Student: How does a nanobody grip a surface crowded with aspartates and glutamates, when those groups are already comfortable in water and have arginines among them? The target is a PRC-barrel domain-containing protein from Myxococcaceae.

Target sequence: MFNPADIQKGMTTRDRDGENLGSILSVDAAGFLLEKGQFFPRDYRVSFSEVTDIDGDDVYLREDLASLPGVRPDVLAARGALPRPAPLRHDLTGALGASSGDWDG

Starting nanobody: QVQLVESGGGLVQVGGSLRLSCVVSGSYDINDPMGWYRQAPGKRREMVADIRKSGKENYAGSVKGRFTISRDNAKKTSYLQMNNVKPEDTGVYYCRLLSKTSYWGQGTQVTVSS

Here is the predicted structure of the unmutated complex.
């Protein structure tokens, strides 16, 4: 459906429902890193496996914001959702997750 | 700055049809995605349909084949045609403009009577 090589620095990443999650800061072989925005406590890693479509300069993810791991608790509380902890470091498949160090759980 | 106003909600019988409209005013990028969302009592707001920058239409599985989203850029209006409505379609329907910041309308109530 889409070619991961088309994902480039500066593109916008959106959740399933179109919420702007932030700009792509860097791209590597397994995925890309989103610039820290309003929804995550730090720059946020996304695996290419979580992408469902590229439309213009927008990259869409399979999950909605409330279902993503590592979303800031205050954001989830405002939306009536429960926090999910960030994945542990053994997440070697490039699954979604926030970088370690800024999580105040 | 940007305002969205929904209209067309109301009472509709099971199996009936209803057309929702959303007029956007203010300054915005006409290519920004637009969508329709709904919230039933006791449930989270969910996506119903959207139109992305390319014009691609996306639908929630529960409405696919029954609802149709469209937009008329000359009128700055998005439409949601709801056909063959079911009781589970009852809820408040919100229009959304997906700019850098999302803009939401105030919502319009749809009630499906059995």
């Amino acid at each position: 459906m889409f070619n991961p090589a088309d994902i480039q620095k500066g593109m916008t990443t959106r959740d399933r429902d179109g919420e702007n999650l932030g700009s792509i800061l860097s791209v590597d072989a397994a995925g890309f890193l989103l610039e820290k925005g309003q929804f995550f406590p730090r720059d946020y890693r996304v695996s290419f496996s979580e992408v469902t479509d590229i439309d213009g300069d927008d990259v869409y993810l399979r999950e909605d914001l409330a279902s993503l791991p590592g979303v800031r608790p205050d954001v989830l509380a405002a939306r009536g959702a429960l926090p999910r902890p960030a994945p542990l470091r053994h997440d070697l498949t490039g699954a979604l997750g926030a970088s370690s160090g800024d999580w105040d759980g | 700055q940007v305002q969205l106003v929904e209209s067309g909600g109301g009472l509709v019988q099971v199996g009936g049809s209803l057309r929702l409209s959303c007029v956007v005013s203010g300054s915005y990028d006409i290519n920004d995605p637009m969508g329709w969302y709904r919230q039933a009592p006791g449930k989270r707001r969910e996506m119903v349909a959207d139109i992305r920058k390319s014009g691609k239409e996306n639908y929630a599985g529960s409405v696919k084949g029954r609802f149709t989203i469209s937009r008329d850029n000359a009128k700055k209006t998005s439409y949601l045609q709801m056909n063959n409505v079911k009781p589970e379609d009852t809820g408040v329907y919100y229009c959304r403009l997906l700019s850098k910041t999302s803009y939401w309308g105030q919502g319009t109530q749809v009630t499906v009577s059995s």

Tutor: It has to repay the water it displaces with well-placed partners. The structures and binding changes here all reflect a model's prediction for each variant, not measurement. Numbering runs sequentially along each chain, without an antibody scheme.

At the start, the binder's CDR2 residues Arg52, Lys53, Ser54 and Lys56 face the target's acidic stretch from Asp53 to Asp58. In CDR3, Arg96 and Leu98 meet target Arg14 and the loop from Asp17 to Glu19, where framework residues Tyr37 and Met47 also reach Asp17.

Student: What does S99N do in CDR3?

Tutor: It ranks about the same, so the starting nanobody remains the working design. Ser99 only grazes target Arg14, and asparagine brushes Arg14 and Asn20. Neither polar side chain finds a firm partner.

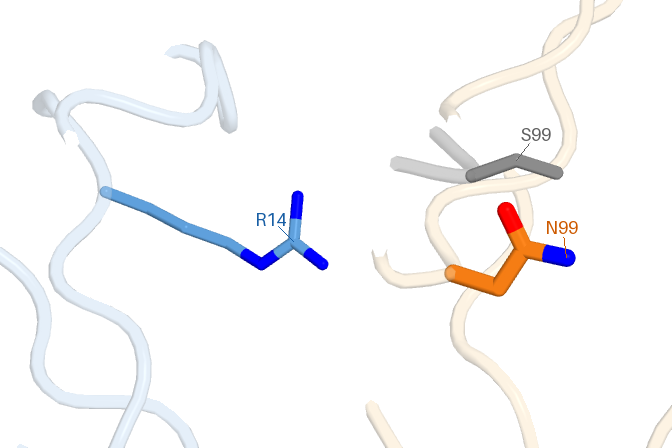
S99N near target Arg14, with the old side chain gray, the new one orange and target residues blue. Each close-up shows one of several predicted models, with close polar atoms joined by dashes; the text counts only contacts that most of the models share.

Student: And R52M+R96N?

Tutor: That mutant ranks far worse. Arg52 loses the charge behind its salt bridge to target Asp53, while Arg96 loses the group that pairs with Glu19 and hydrogen-bonds to the Asp17 backbone. No reliable pose emerges, and either replacement could be responsible.

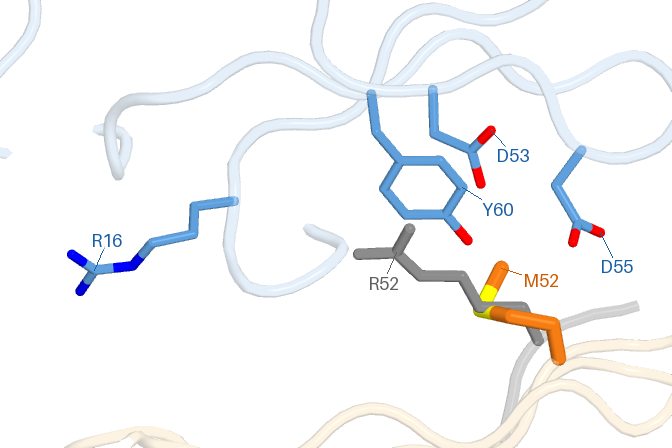
R52M overlaid on the working design's pose, with target Arg16, Asp53, Asp55 and Tyr60.

Student: What about S102F, in CDR3?

Tutor: It ranks worse. Ser102 sits just within reach of target Glu19, and the mutant's placement is uncertain. A bulky, nonpolar ring may be a poor neighbour for that carboxylate.

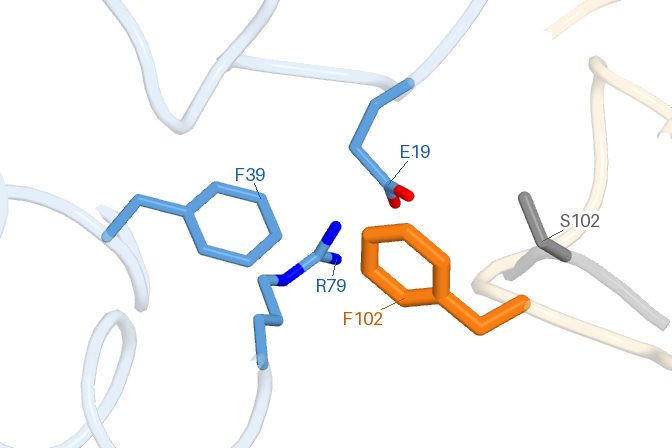
S102F overlaid on the working design's pose, with target Glu19, Phe39 and Arg79.

Student: How does R52L+S102N fare?

Tutor: Far worse is where it ranks, with no dependable pose. Besides its salt bridge, Arg52 lies against target Asp55 and Tyr60. Leucine could offer packing but no charge. The asparagine beside target Glu19 may also contribute.

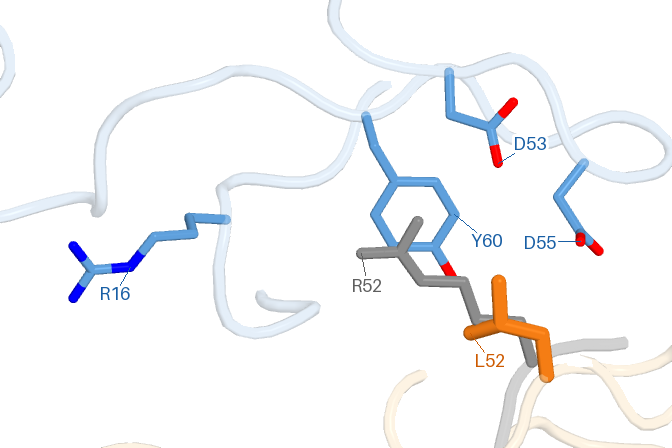
R52L overlaid on the working design's pose, with target Arg16, Asp53, Asp55 and Tyr60.

Student: And R52V+K100Y?

Tutor: This pair ranks far worse, and the model cannot place it confidently. Lys100 in CDR3 merely skims target Asn20, so I suspect the loss of Arg52's reach and charge, though the pair cannot establish that.

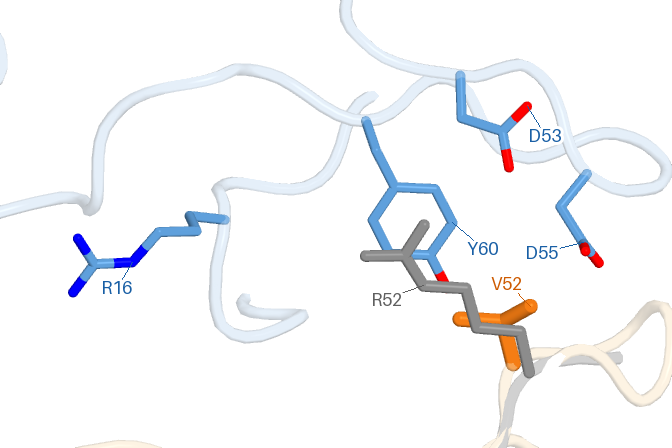
R52V overlaid on the working design's pose, with target Arg16, Asp53, Asp55 and Tyr60.

Student: What happens with P33N, in CDR1?

Tutor: The mutant ranks worse. Pro33 lightly touches target Arg14, Asp58 and Tyr60, and with asparagine the pose becomes doubtful. Such faint contacts explain little, but proline's ring may hold the backbone in a useful shape.

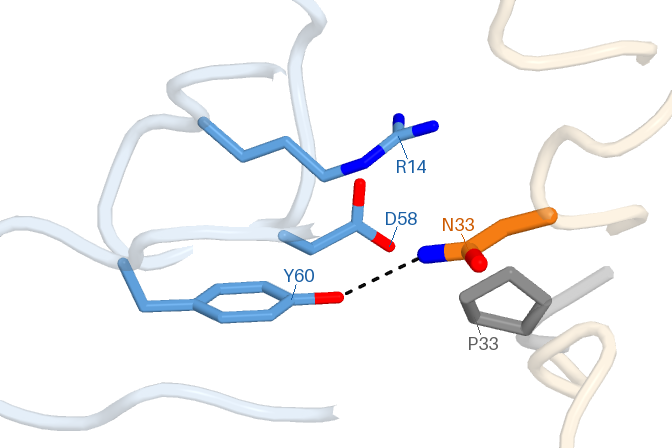
P33N with target Arg14, Asp58 and Tyr60.

Student: What does R96D do?

Tutor: It ranks far worse and yields no trustworthy pose. Where arginine engages target Asp17 and Glu19, aspartate would bring a negative charge up to two others. Repulsion is a plausible cause, so this need not mean arginine itself is required.

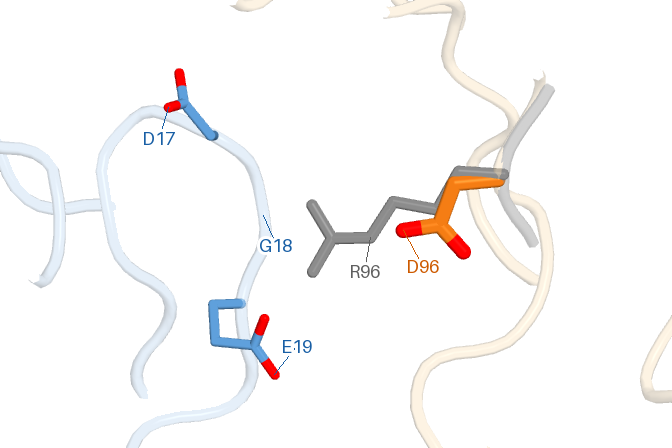
R96D overlaid on the working design's pose, with target Asp17, Gly18 and Glu19.

Student: And K53N, in CDR2?

Tutor: Here the design ranks far worse, with its placement unresolved. Lys53 forms salt bridges with target Asp57 and Asp58, and its backbone hydrogen-bonds to Asp55. Asparagine could keep the backbone bond, but is probably too short and too neutral to serve those carboxylates.

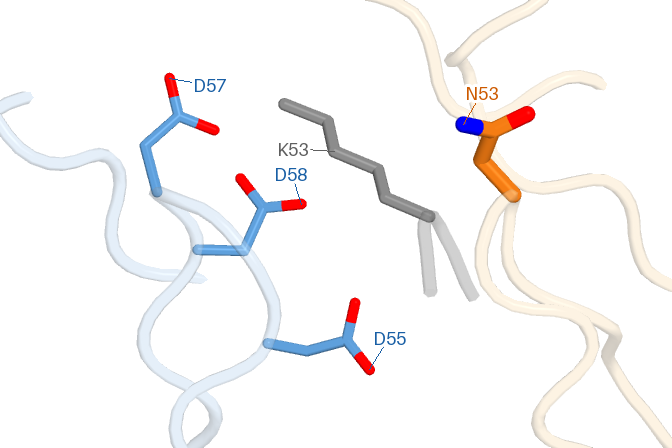
K53N overlaid on the working design's pose, with target Asp55, Asp57 and Asp58.

Student: How about R52I+K100N?

Tutor: The combination ranks far worse, without a credible pose. Isoleucine cannot pair with target Asp53 as Arg52 does. Replacing Lys100, near target Asn20, removes another positive charge, and the two effects cannot be separated.

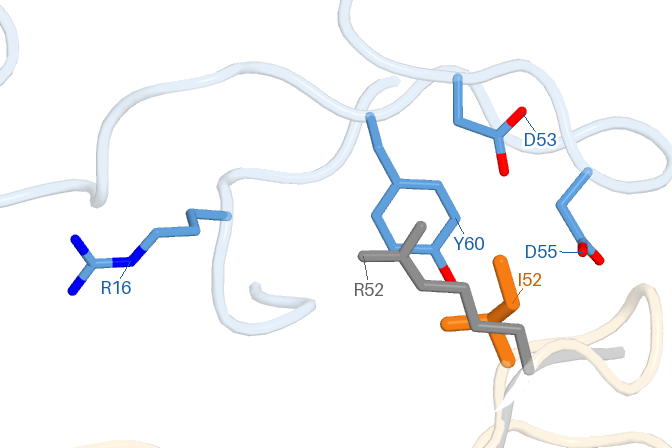
R52I overlaid on the working design's pose, with target Arg16, Asp53, Asp55 and Tyr60.

Student: What does P33R give?

Tutor: A mutant that ranks far worse and has no settled placement. Although target Asp58 is near Pro33, so is Arg14. Arginine may add crowding and repulsion while, like asparagine, giving up proline's rigidity.

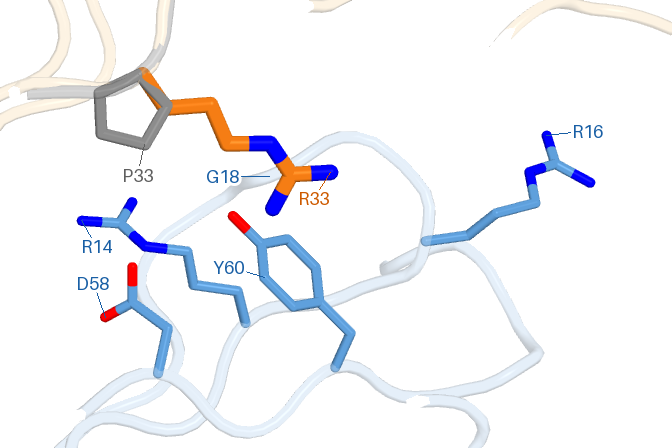
P33R overlaid on the working design's pose, with target Arg14, Arg16, Gly18, Asp58 and Tyr60.

Student: And L98G, in CDR3?

Tutor: Its rank is essentially unchanged, and it is not kept. Glycine loses leucine's packing against target Gly18 but preserves the backbone hydrogen bond to Arg14. The pose shifts, bringing binder Pro33 against Arg14, Tyr37 against Asp17, and Ser102 into a hydrogen bond with Glu19. Those gains may offset the missing side chain.

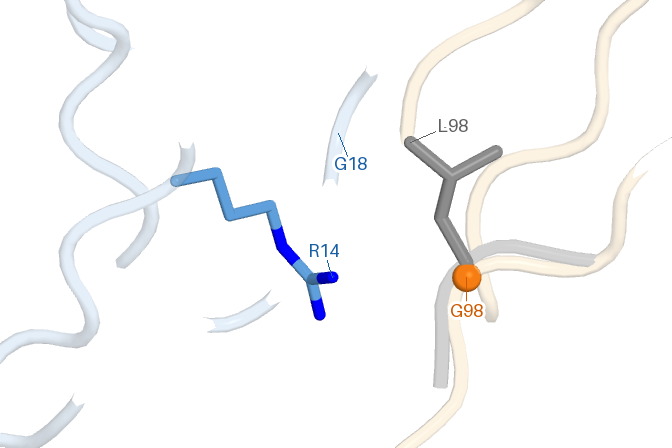
L98G with target Arg14 and Gly18, the earlier binder laid onto the mutant's pose.

Student: What about L98H?

Tutor: Histidine ranks worse. It still rests on target Gly18 and adds a hydrogen bond to the Asp17 backbone, while binder Tyr37 gains packing on Asp17. But the shifted pose lacks the backbone bond to target Arg14, which may be worth more than the new contacts.

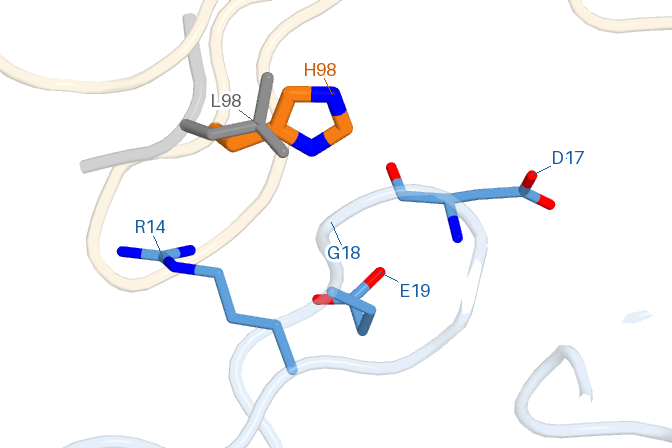
L98H with target Arg14, Asp17, Gly18 and Glu19.

Student: And R52V alone?

Tutor: By itself it ranks far worse, with no convincing pose, so no second replacement is needed for that result. Valine can neither pair with target Asp53 nor easily span Asp55 and Tyr60. Every mutant with an uncharged residue here has fared similarly, suggesting that Arg52 is an anchor.

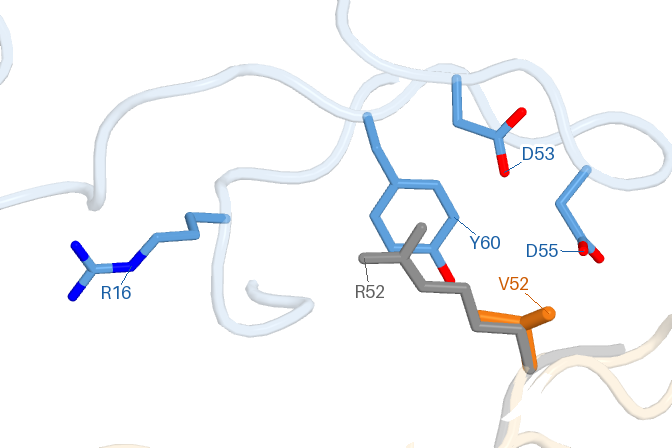
R52V overlaid on the working design's pose, with target Arg16, Asp53, Asp55 and Tyr60.

Student: How does L98M do?

Tutor: It ranks better and becomes the working design. Like leucine, methionine packs against target Gly18 and keeps the backbone bond to Arg14. As the pose shifts, binder Asp32 forms a salt bridge with Arg14, Pro33 settles against that arginine, and Ser102 hydrogen-bonds to Glu19, while Tyr37 loses its bond to Asp17. The flexible, unbranched chain may permit this seating without sacrificing packing, as glycine does.

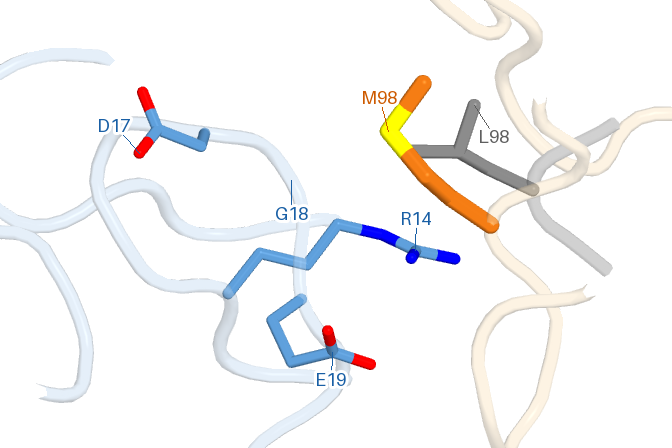
L98M with target Arg14, Asp17, Gly18 and Glu19.

Student: What does D29P+S99A do on that background?

Tutor: The pair ranks better, and both replacements join the working design. Position 29 in CDR1 has no steady target contact before or after, and alanine grazes target Arg14 and Asn20 just as serine does. The pose moves, but the contacts do not explain the gain. Stiffening CDR1 or removing a negative charge might help, though neither replacement can be credited alone.

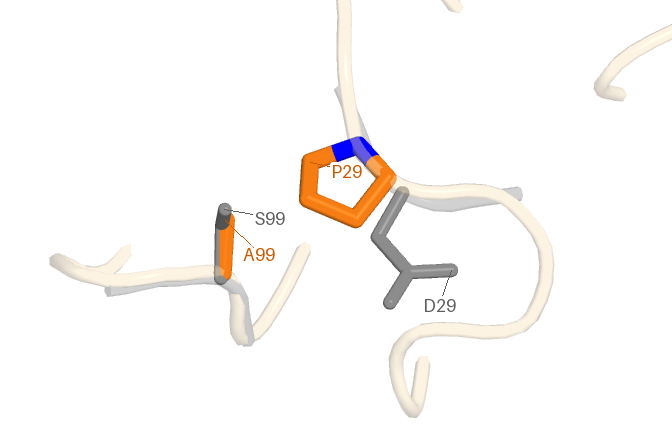
S99A and D29P, the earlier binder laid onto the mutant's pose, with no target residue close enough to draw.

Student: And R96I?

Tutor: Isoleucine ranks better and is carried forward. It gives up arginine's salt bridge to target Glu19 and hydrogen bond to the Asp17 backbone, and only brushes Glu19. In the shifted pose, binder Met47 and Asp50 pack against Asp17, despite Asp50's like charge, and Ser54 loses its backbone bond to target Asp55.

Perhaps the smaller, neutral side chain lets its neighbours seat more closely without the repulsion expected from aspartate. On this background, the salt bridge is dispensable.

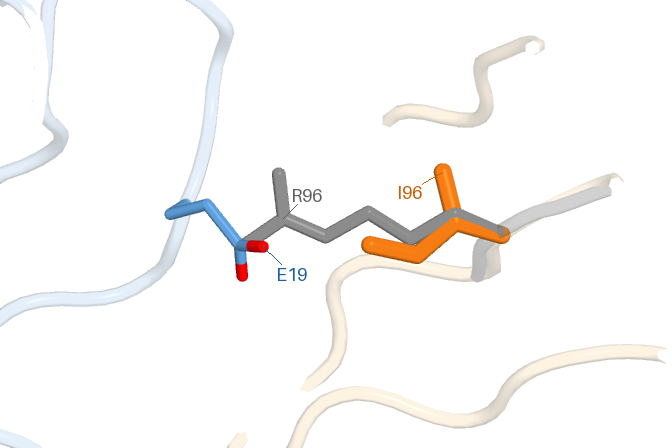
R96I with target Glu19, the earlier binder laid onto the mutant's pose.

Student: What happens with S102N?

Tutor: It ranks far worse, so serine stays. In the working design, Ser102 hydrogen-bonds to target Glu19 and Gln38, with a backbone bond to Gln38 too. Asparagine only skims Arg14, Gly18, Glu19 and Asn20. The pose shifts, and binder Asp32 and Pro33 lose their hold on Arg14. New backbone bonds, from binder Lys53 and Ser54 to Asp55 and from Ala99 to Arg14, apparently cannot compensate. Together with phenylalanine, this suggests the position suits a small hydroxyl.

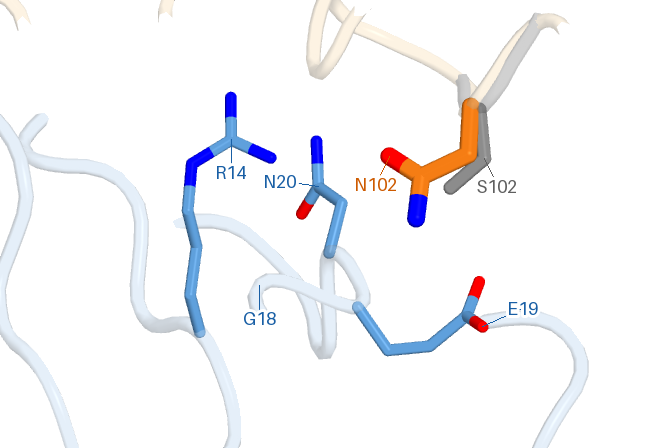
S102N with target Arg14, Gly18, Glu19 and Asn20, the earlier binder laid onto the mutant's pose.

Student: And S54L, in CDR2?

Tutor: Leucine ranks worse and is left out. It replaces serine's hydrogen bond to target Asp55 with plain packing, and binder Arg52 loses the salt bridge it now makes with that aspartate. Covering a carboxylate while taking away its partners is probably costly.

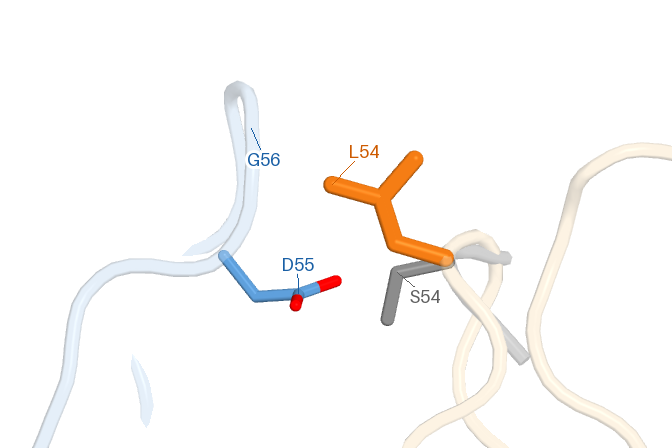
S54L with target Asp55 and Gly56.

Student: Which design comes out best overall?

Tutor: The one carrying D29P+R96I+L98M+S99A. It ranks far better than the start, with a confidently predicted interface.

Its sequence: QVQLVESGGGLVQVGGSLRLSCVVSGSYPINDPMGWYRQAPGKRREMVADIRKSGKENYAGSVKGRFTISRDNAKKTSYLQMNNVKPEDTGVYYCILMAKTSYWGQGTQVTVSS

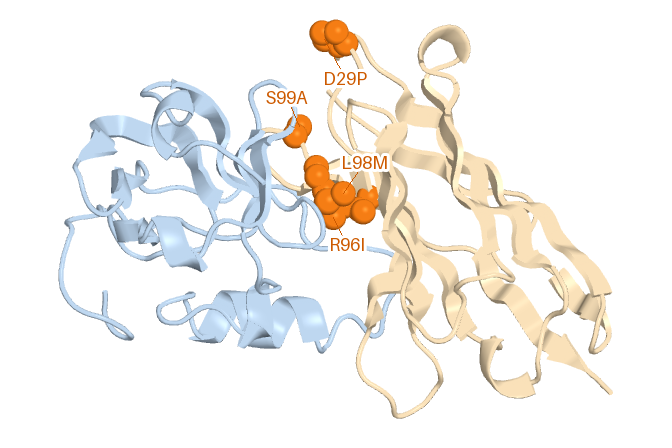
The final complex, with the target pale blue, the binder pale orange and side chains that differ from the start as orange spheres.

Student: So what does this target want from a binder?

Tutor: At its acidic stretch, the predictions favor long, positive side chains and a small hydrogen-bond donor. Binder Arg52 pairs with target Asp53 and Asp55 and lies against Tyr60, Lys53 pairs with Asp58, and Ser54 bonds to Asp55. Lys56 also pairs with Asp53, though it is never varied.

Around target Arg14 and the following loop, they favor close fit. Binder Asp32 and Pro33 hold Arg14, while flexible Met98 keeps a backbone bond to it and covers Asp17, Gly18 and Glu19. Position 96 does well with neutral isoleucine, Ala99 makes a backbone bond to target Asn20, and small Ser102 links Glu19 and Gln38. Framework contacts complete the modelled interface, with Met47 on target Asp17, and Arg45 and Trp104 on Arg79.

The predictions argue against stripping the charge from binder positions 52 or 53, putting an acid at 96, replacing Pro33, enlarging Ser54 or Ser102, or losing the backbone bond at 98.